Engineer: The target is a bacterial transcriptional regulator of the BlaI/MecI/CopY family: MKPRSHLDLSRRERQIMEAVYKLGSATVSDVMAELPDPPSYSAVRAMLGKLEAKGCLEHRQEGPRYLYLAIVPRQEARESALQRLVRTFFDGSTEKAVTALLGMSAGEMTDEELDRLSAVIEEAKKGDK

The starting antibody Fv, with each chain numbered sequentially, is: VH: EVQLQESGPSLVKPSQTLSLTCSVTGDSVTINIWSWIRKFPGNKLEYMGYIDDDGDTVYHPSLKSRISITRDTSKNQYYLQLNSVTTEDTATYYCASDSYDVWGAGTTVTVSS VL: DIVLTQSPATLSVTPGDSVSLSCRASQSVESVSHWYQQKSHESPRLLIKYANKLMSGIPSRFSGSGSGTDFTLSINSVETEDFGMYFCQQDYSQFATFGGGTKLEIK

The two are predicted to dock like this:
Amino acid sequence: MKPRSHLDLSRRERQIMEAVYKLGSATVSDVMAELPDPPSYSAVRAMLGKLEAKGCLEHRQEGPRYLYLAIVPRQEARESALQRLVRTFFDGSTEKAVTALLGMSAGEMTDEELDRLSAVIEEAKKGDK
Amino acid sequence: EVQLQESGPSLVKPSQTLSLTCSVTGDSVTINIWSWIRKFPGNKLEYMGYIDDDGDTVYHPSLKSRISITRDTSKNQYYLQLNSVTTEDTATYYCASDSYDVWGAGTTVTVSS
Amino acid sequence: DIVLTQSPATLSVTPGDSVSLSCRASQSVESVSHWYQQKSHESPRLLIKYANKLMSGIPSRFSGSGSGTDFTLSINSVETEDFGMYFCQQDYSQFATFGGGTKLEIK
């Protein structure tokens, strides 16, 4: 049984996983284009192979190249990342995390976006008896 | 700036083990991928293998049974060991960074009785 | 292994000439091909990375082109310091390989 390995990834490995999730599927060259200060082509290839061995990625062969895909669906990975972020930086408090996000972006949100967020909050209150 | 310098014997007898050292300055041996490359008489370059930032190695299949690449993080060095050498292993040996933009000066090793 | 075939093996020119060096791969390496210069008694020097990316500090008279299997290094108006060996390399596959080299020499 292969573990879910997001928690065991190095900084570079996490960057690669983020690139693959953003692109949906990626070749070595695609990943290099997404990374800040990318290492060599052979280094990125080696890291993709290690991520595949860890059960984070799988590949399909398309002609002379591999196309890498994440094994864990993007939605599940998003939820896991948010949970980790809230736990690590906000002491497990969803309220603190949401407050921080709104503080970061409040000047850039439209009234419609704020109304939708307000509606989501109101709906959550109804579901929470 | 990153600098690489090879050291080791210039003469090795057949059937013995060739051992070379690459000293890395200006960067940590744990940050990058580090390679060994050799140039034969007649100007043919051959990629031998590398050690990555996690200490994992990859070797060219033609050498896999004879080659070992290791590192010592406390000395900031990485090493080549090539077993059971023959006269066909006579070459100039280079260490190089993963992007091949930094090479050592090279060390010539002759395998001879 | 991916074989890189360089041509010509030797190119004799007069300073001021413009030249092109060829590298052909046995199978596609996309754009993961690099060019090196090596002068006598020196280590190789990376000139061009990823087919066409000129390295910092390399004169603009050098340029690279190509993709897939065919790659070219061009030198516009050769200078006396440019004579020496030129190698192409691929690291598209797990094991990097080098071409046999082109010697650029004075006519």
């Amino acid at each position: 049984m292969k573990p879910r390995s997001h928690l065991d990834l190095s900084r570079r490995e996490r960057q690669i996983m983020e690139a693959v999730y953003k692109l949906g599927s990626a070749t070595v060259s695609d990943v290099m284009a997404e990374l800040p200060d990318p290492p060599s082509y052979s280094a990125v290839r080696a890291m993709l192979g290690k991520l595949e061995a860890k059960g984070c990625l799988e590949h399909r062969q398309e002609g002379p190249r591999y196309l890498y895909l994440a094994i864990v669906p993007r939605q599940e990975a998003r939820e896991s990342a948010l949970q980790r972020l809230v736990r690590t930086f906000f002491d497990g408090s969803t309220e603190k995390a949401v407050t921080a996000l709104l503080g970061m972006s409040a000047g850039e949100m439209t009234d419609e976006e704020l109304d939708r967020l307000s509606a989501v909050i109101e709906e959550a209150k109804k579901g929470d008896k | 700036e990153v600098q690489l310098q090879e050291s080791g014997p210039s003469l090795v007898k057949p059937s013995q083990t060739l051992s070379l050292t690459c000293s890395v300055t200006g960067d940590s041996v744990t940050i990058n991928i580090w390679s060994w490359i050799r140039k034969f008489p007649g100007n043919k370059l051959e990629y031998m293998g590398y050690i990555d930032d996690d200490g994992d190695t990859v070797y060219h299949p033609s050498l896999k049974s004879r080659i070992s690449i290791t590192r010592d993080t406390s000395k900031n060095q990485y090493y080549l060991q090539l077993n059971s050498v023959t006269t066909e292993d006579t070459a100039t040996y280079y260490c190089a960074s993963d992007s091949y933009d930094v090479w050592g000066a090279g060390t010539t090793v002759t395998v001879s009785s | 292994d991916i074989v890189l075939t360089q041509s010509p093996a030797t190119l004799s020119v007069t300073p001021g000439d413009s030249v092109s060096l060829s590298c052909r791969a046995s199978q596609s390496v996309e754009s993961v091909s690099h060019w090196y210069q090596q002068k006598s008694h020196e280590s190789p020097r990376l000139l061009i990375k990823y087919a066409n990316k000129l390295m910092s500090g390399i004169p603009s008279r050098f340029s690279g082109s190509g993709s897939g299997t065919d790659f070219t290094l061009s030198i516009n108006s050769v200078e006396t310091e440019d004579f020496g060996m030129y190698f192409c390399q691929q690291d598209y596959s797990q094991f990097a390989t080098f071409g046999g080299g082109t010697k650029l020499e004075i006519k």

Analyst: Every structure and outcome here is a computer prediction, with no binding measurements behind it.

Engineer: The first mutant combines heavy Asp56Leu and light Asp91Leu. Asp56 forms a salt bridge with target Lys50, while Asp91 grazes target Tyr41 and Ser42. Could this cost predicted grip?

Analyst: Yes, the modelled grip loosens drastically, and no reliable binding pose emerges. Leucine cannot pair with Lys50's charge, a plausible cause, though either substitution could be responsible.

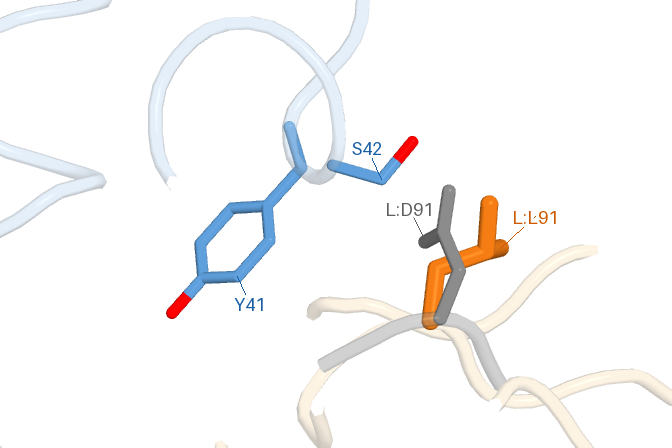
Light Asp91Leu near target Tyr41 and Ser42, with the old side chain gray, the new one orange and target residues blue. These views use one predicted model apiece and draw its polar contacts as dashes; the text follows the consensus of the predictions, so the two can differ.

Engineer: Next come heavy Asp98His and light Gln94Lys. Asp98 hydrogen-bonds to target Ser40, and Gln94 brushes target Arg45. Is this a stronger predicted binder?

Analyst: No, it is expected to bind about as well, so the starting design remains the current lead. Histidine keeps the Ser40 hydrogen bond and rests against target Ser40 and Ala43, while Lys94 only skims target Ser42. Preserving that bond may be what matters.

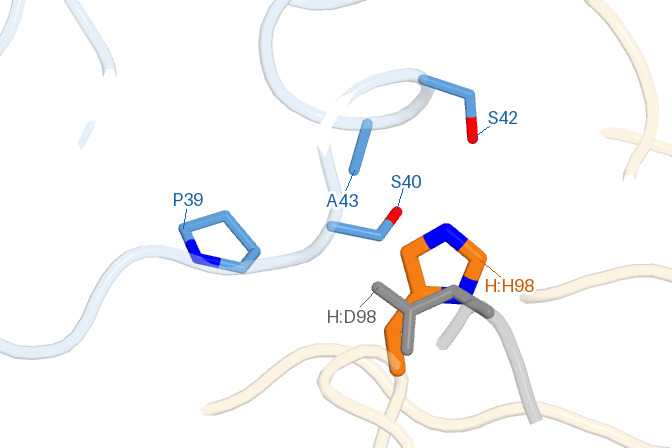
Heavy Asp98His beside target Ser40 and Ala43.

Engineer: Heavy Ile33 packs against target Ala43, and light Val32 against target Tyr41. Estimate how heavy Ile33Leu with light Val32Leu affects binding.

Analyst: It likely maintains binding, and neither is kept. Heavy Leu33 meets target Pro39 and Met47, and light Leu32 stays on Tyr41. The heavy chain gains contacts with target Arg11 and Arg12, but light Tyr92 comes off Tyr41, so the changes may cancel.

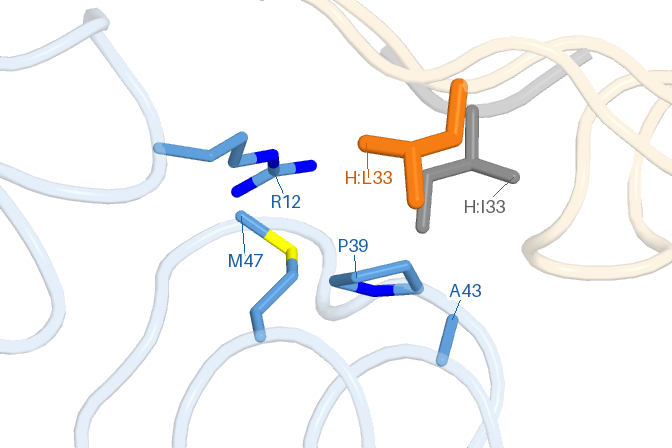
Heavy Ile33Leu among target Pro39, Ala43 and Met47.

Engineer: Heavy Asp53 forms a salt bridge with target Arg12. Light Tyr50 lies against target Tyr41 and hydrogen-bonds to its backbone. Is heavy Asp53Leu with light Tyr50Lys a predicted downgrade?

Analyst: Yes, a severe one, with no dependable pose. Removing an acid and adding a lysine probably both suit this positively charged surface poorly.

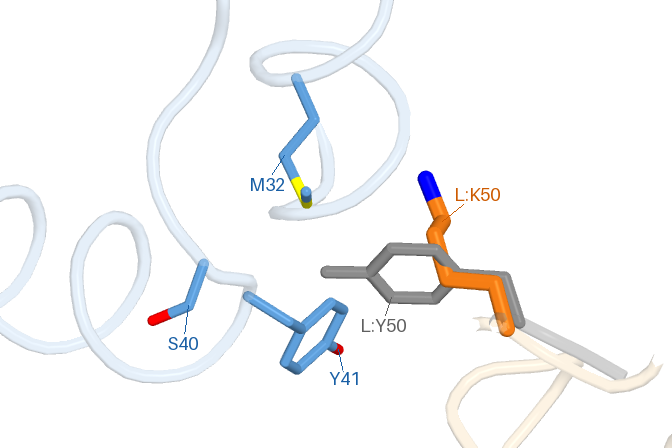
Light Tyr50Lys near target Met32, Ser40 and Tyr41.

Engineer: Heavy Ile31 only brushes target Arg12, as light Ser93 does target Arg45. Could heavy Ile31Val with light Ser93Asp weaken the hold?

Analyst: No, the predicted hold stays as before, and so does the current lead. Val31 grazes target Arg11, and Asp93 grazes target Ser42 and Arg45 without forming a salt bridge. Placing an acid near an arginine is apparently not enough.

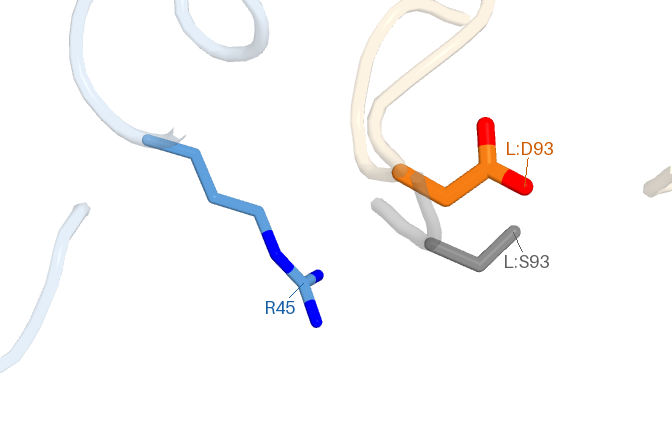
Light Ser93Asp beside target Arg45.

Engineer: What about heavy Ile31Leu with heavy Ile33Val? Ile31 skims target Arg12, and Ile33 rests on target Ala43. Does the model favor this pair?

Analyst: Yes, predicted binding is stronger, making this the current lead. Leu31 packs against target Arg11, and Val33 against target Pro39. Heavy Asp98 adds a backbone-to-backbone hydrogen bond with target Ser40, and heavy Tyr100 settles against that serine, although heavy Asp101 now approaches the like charge of target Asp37. The pair seems to seat the heavy loops more snugly.

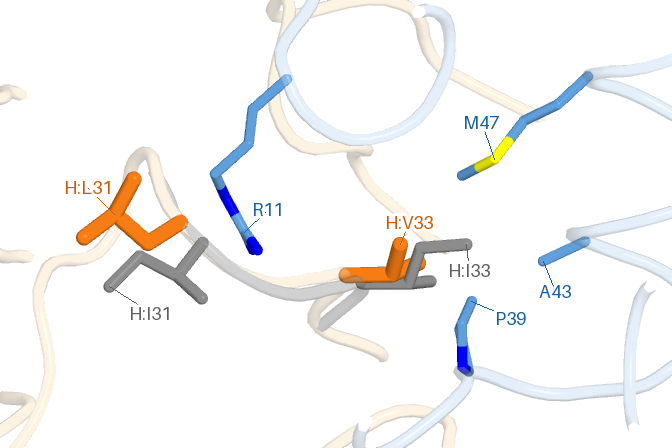
Heavy Ile31Leu and Ile33Val with target Arg11, Pro39, Ala43 and Met47.

Engineer: Heavy Tyr50 sits against target Ala43, and heavy Asp56 pairs with target Lys50. What do you expect from heavy Tyr50Val with heavy Asp56Gly?

Analyst: Binding is likely impaired badly, and the model finds no convincing pose. Valine probably cannot fill the ring's space, and glycine offers Lys50 no charge.

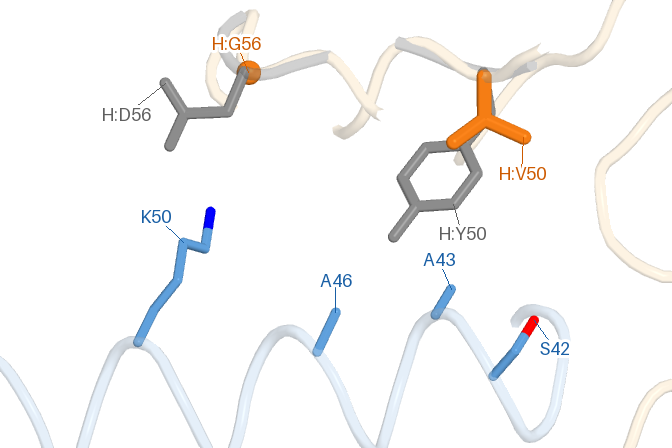
Heavy Tyr50Val and Asp56Gly near target Ala43 and Lys50.

Engineer: Heavy Asp98 hydrogen-bonds to target Ser40, and light Glu30 forms a salt bridge with target Arg65. Would heavy Asp98Tyr with light Glu30Tyr be a step down?

Analyst: Yes, a large predicted drop, leaving no trustworthy pose. Histidine was tolerated at heavy 98, so charge there seems dispensable. Tyrosine may be too bulky, and losing the Arg65 pairing may add to the damage.

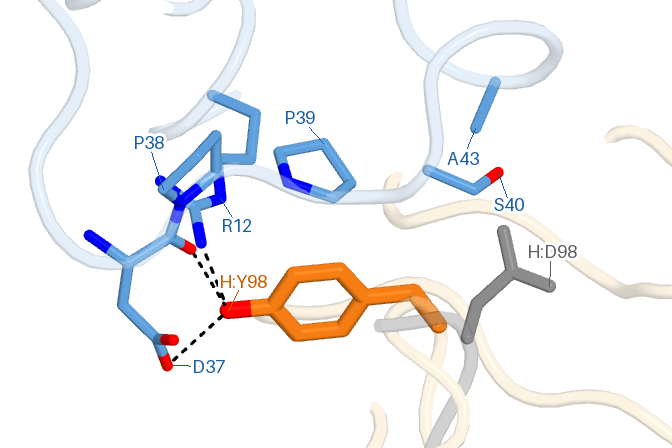
Heavy Asp98Tyr near target Asp37, Pro39 and Ser40.

Engineer: Heavy Leu31 leans on target Arg11, while heavy Asp53 lies against target Arg12 and hydrogen-bonds to its backbone. Could heavy Leu31Ile with heavy Asp53Ser loosen the grip?

Analyst: Yes, the computed grip loosens, so both are dropped. Ile31 hardly reaches Arg11, and Ser53 makes no lasting contact. Heavy Val33 also shifts from target Pro39 to Ala43, displacing heavy Tyr50's contact there. The hold on the arginine pair probably helps position these loops.

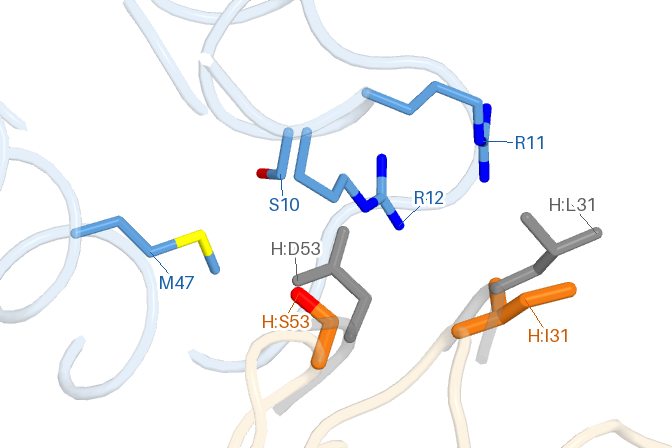
Heavy Leu31Ile and Asp53Ser beside target Arg11 and Arg12.

Engineer: Now take heavy Asp56Ser with light Tyr92Gly. Asp56 pairs with target Lys50; Tyr92 packs against target Tyr41, and its backbone hydrogen-bonds to target Arg45. Is predicted binding stronger?

Analyst: No, it is weaker. Ser56 still touches and hydrogen-bonds to Lys50, but Gly92 scarcely meets Tyr41 or Arg45. Serine may partly stand in for the acid, whereas glycine cannot replace aromatic packing.

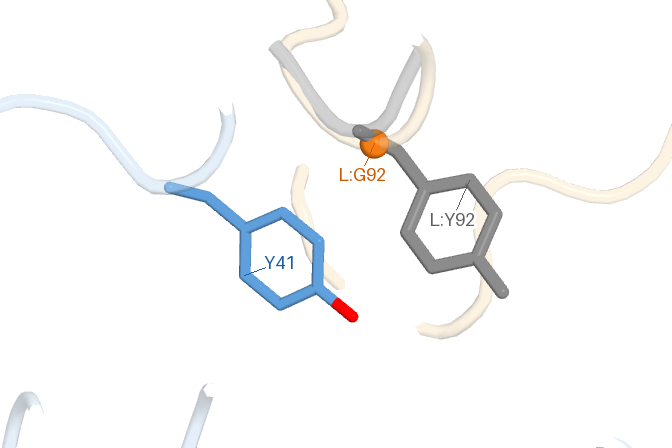
Light Tyr92Gly beside target Tyr41.

Engineer: Heavy Asn32 grazes target Arg12, and light Ser33 has no stable target contact. Estimate the effect of heavy Asn32Asp with light Ser33Leu.

Analyst: It likely improves binding, and becomes the current lead. Asp32 forms a salt bridge with Arg12, despite nearby target Asp37. Heavy Asp53 gains hydrogen bonds to target Ser10 and the Arg11 backbone, and heavy Asp54 pairs with target Lys54. Leu33 stays out of contact, so the new acid is the likelier cause, though it is not tested alone.

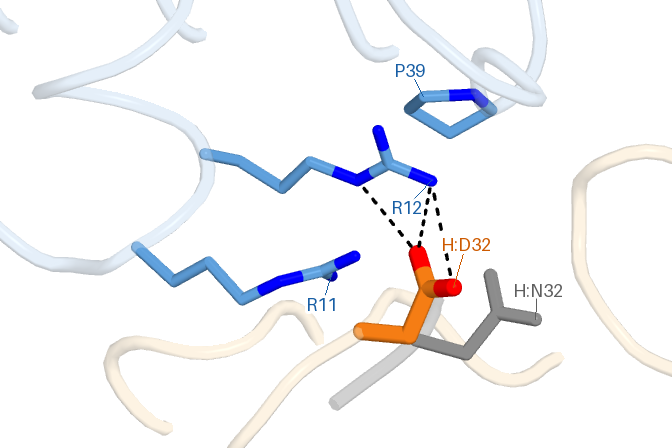
Heavy Asn32Asp beside target Arg11, Arg12 and Pro39.

Engineer: Light Asp91 now nestles against target Ser40 and Tyr41, hydrogen-bonding to the Tyr41 backbone and Ser42. Light Ser93's backbone bonds to target Arg45. Is light Asp91Ser with light Ser93Gly a downgrade?

Analyst: Yes, by prediction it is. Ser91 makes only a backbone-to-backbone bond with Ser42, and Gly93 loses the Arg45 bond. Serine is probably too short for aspartate's network, and glycine may loosen the loop.

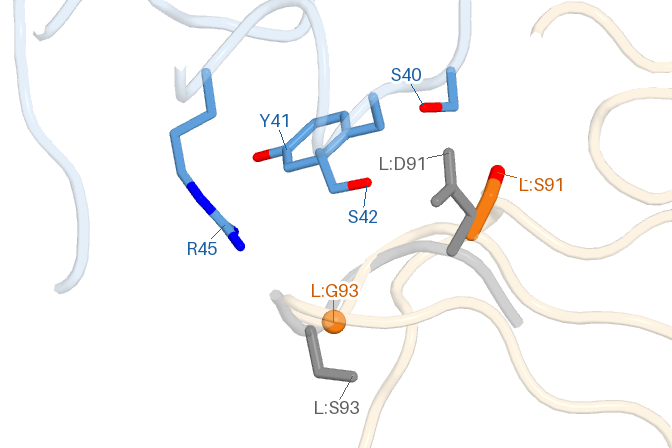
Light Asp91Ser and Ser93Gly with target Ser40, Tyr41, Ser42 and Arg45.

Engineer: Light Tyr50 now only skims target Met32, Pro39 and Tyr41, while light Ser93 has its backbone bond to target Arg45. Could light Tyr50Met with light Ser93Thr cost any grip?

Analyst: No, the modelled grip is about unchanged, and the current lead stands. Met50 brushes target Ser29 and Tyr41, and Thr93 brushes target Ser42 and Arg45. Neither the light Tyr50 ring nor that backbone bond appears essential here.

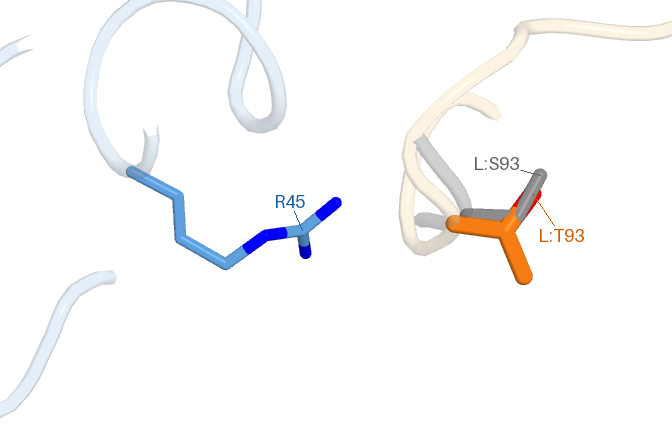
Light Ser93Thr beside target Arg45.

Engineer: Heavy Thr30 makes no persistent contact. Heavy Asp54 touches target Ser10 and pairs with target Lys50 and Lys54, close to target Glu13. Is heavy Thr30Ala with heavy Asp54Gly a stronger binder?

Analyst: Yes, it is predicted to be stronger and becomes the current lead. Ala30 remains out of contact, and Gly54 merely grazes Ser10. Both salt bridges go, but so do the like-charge encounters with Glu13 and between heavy Asp32 and target Asp37. Reduced repulsion or an easier loop turn may outweigh the loss, though neither substitution is isolated.

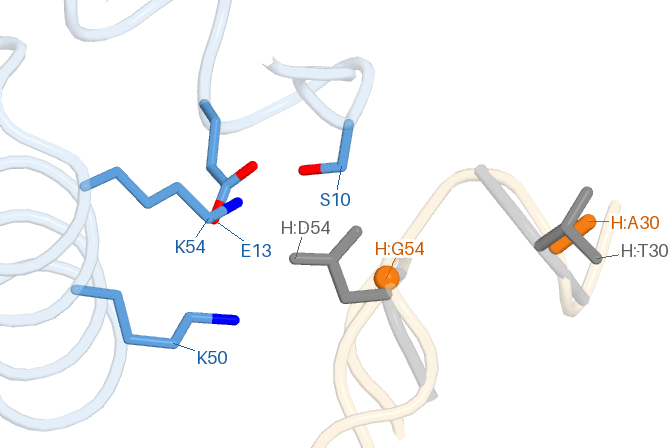
Heavy Thr30Ala and Asp54Gly with target Ser10, Glu13, Lys50 and Lys54.

Engineer: Heavy Val33 rests on target Pro39, and heavy Asp101 sits near target Asp37. How should heavy Val33Ile with heavy Asp101Asn affect binding?

Analyst: It likely maintains binding, so neither is carried forward. Ile33 keeps the Pro39 contact, and Asn101 hydrogen-bonds to Asp37. However, heavy Asp32 again approaches Asp37, perhaps offsetting that relief.

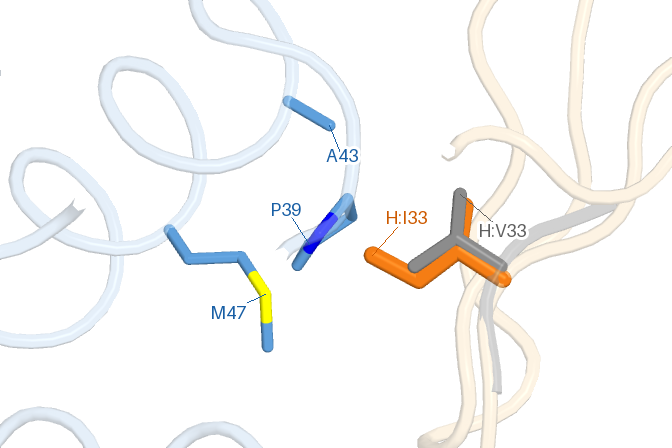
Heavy Val33Ile among target Pro39, Ala43 and Met47.

Engineer: Heavy Tyr50 packs against target Ala43, and light Glu30 pairs with target Arg65. Should heavy Tyr50Gly with light Glu30Tyr count as a downgrade?

Analyst: Yes, predicted binding falls. Gly50 loses contact, Tyr30 only brushes target Pro64 and Arg65, and heavy Tyr100 leaves target Ser40. The missing ring and salt bridge are both plausible causes.

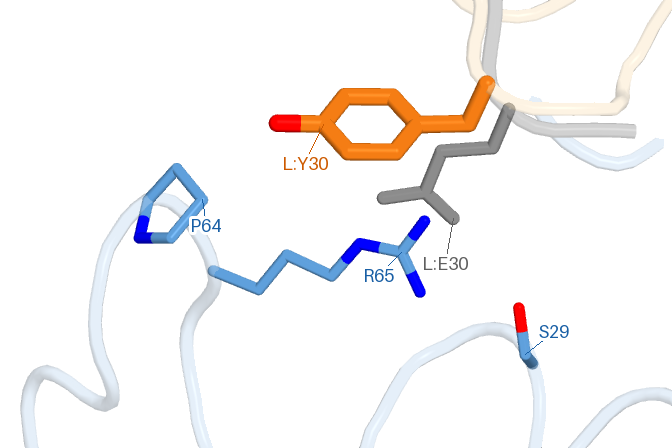
Light Glu30Tyr near target Ser29, Pro64 and Arg65.

Engineer: Which design comes out best overall?

Analyst: The one carrying heavy Thr30Ala, Ile31Leu, Asn32Asp, Ile33Val and Asp54Gly, plus light Ser33Leu. It is predicted to bind far better than the start, with a confidently modelled interface: VH: EVQLQESGPSLVKPSQTLSLTCSVTGDSVALDVWSWIRKFPGNKLEYMGYIDDGGDTVYHPSLKSRISITRDTSKNQYYLQLNSVTTEDTATYYCASDSYDVWGAGTTVTVSS VL: DIVLTQSPATLSVTPGDSVSLSCRASQSVESVLHWYQQKSHESPRLLIKYANKLMSGIPSRFSGSGSGTDFTLSINSVETEDFGMYFCQQDYSQFATFGGGTKLEIK

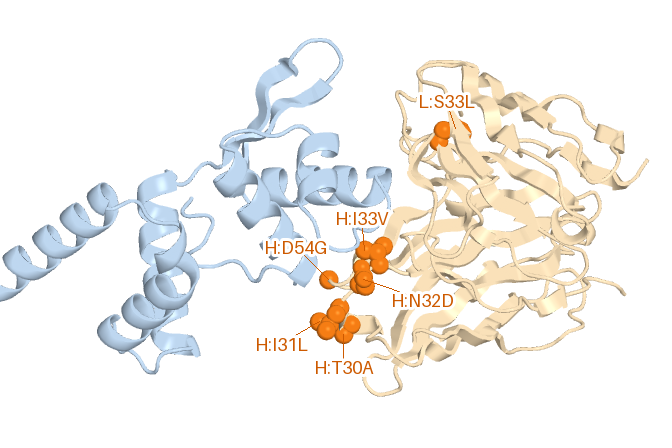
The final complex, with the target pale blue, the binder pale orange and side chains that differ from the start as orange spheres.

Engineer: What does this target want from a binder?

Analyst: The predictions favor acids facing its basic residues: heavy Asp32 and Asp53 at target Arg12, heavy Asp52 and Asp56 at target Lys50, and light Glu30 at target Arg65. Target Ser40 to Ser42 suits hydrogen-bonding partners, namely light Asp91 and either aspartate or histidine at heavy 98.

They also favor leucine at heavy 31 against target Arg11, an aliphatic residue at heavy 33 against target Pro39, and tyrosines at heavy 50 and light 92 against target Ala43 and Tyr41.

Since substitutions come in pairs, individual blame is uncertain, but the predictions argue against shrinking those tyrosines or swapping heavy Asp53, heavy Asp56, light Glu30 or light Asp91 for neutral residues. Extra acid is not always welcome either: near target Glu13, the favored design has glycine at heavy 54.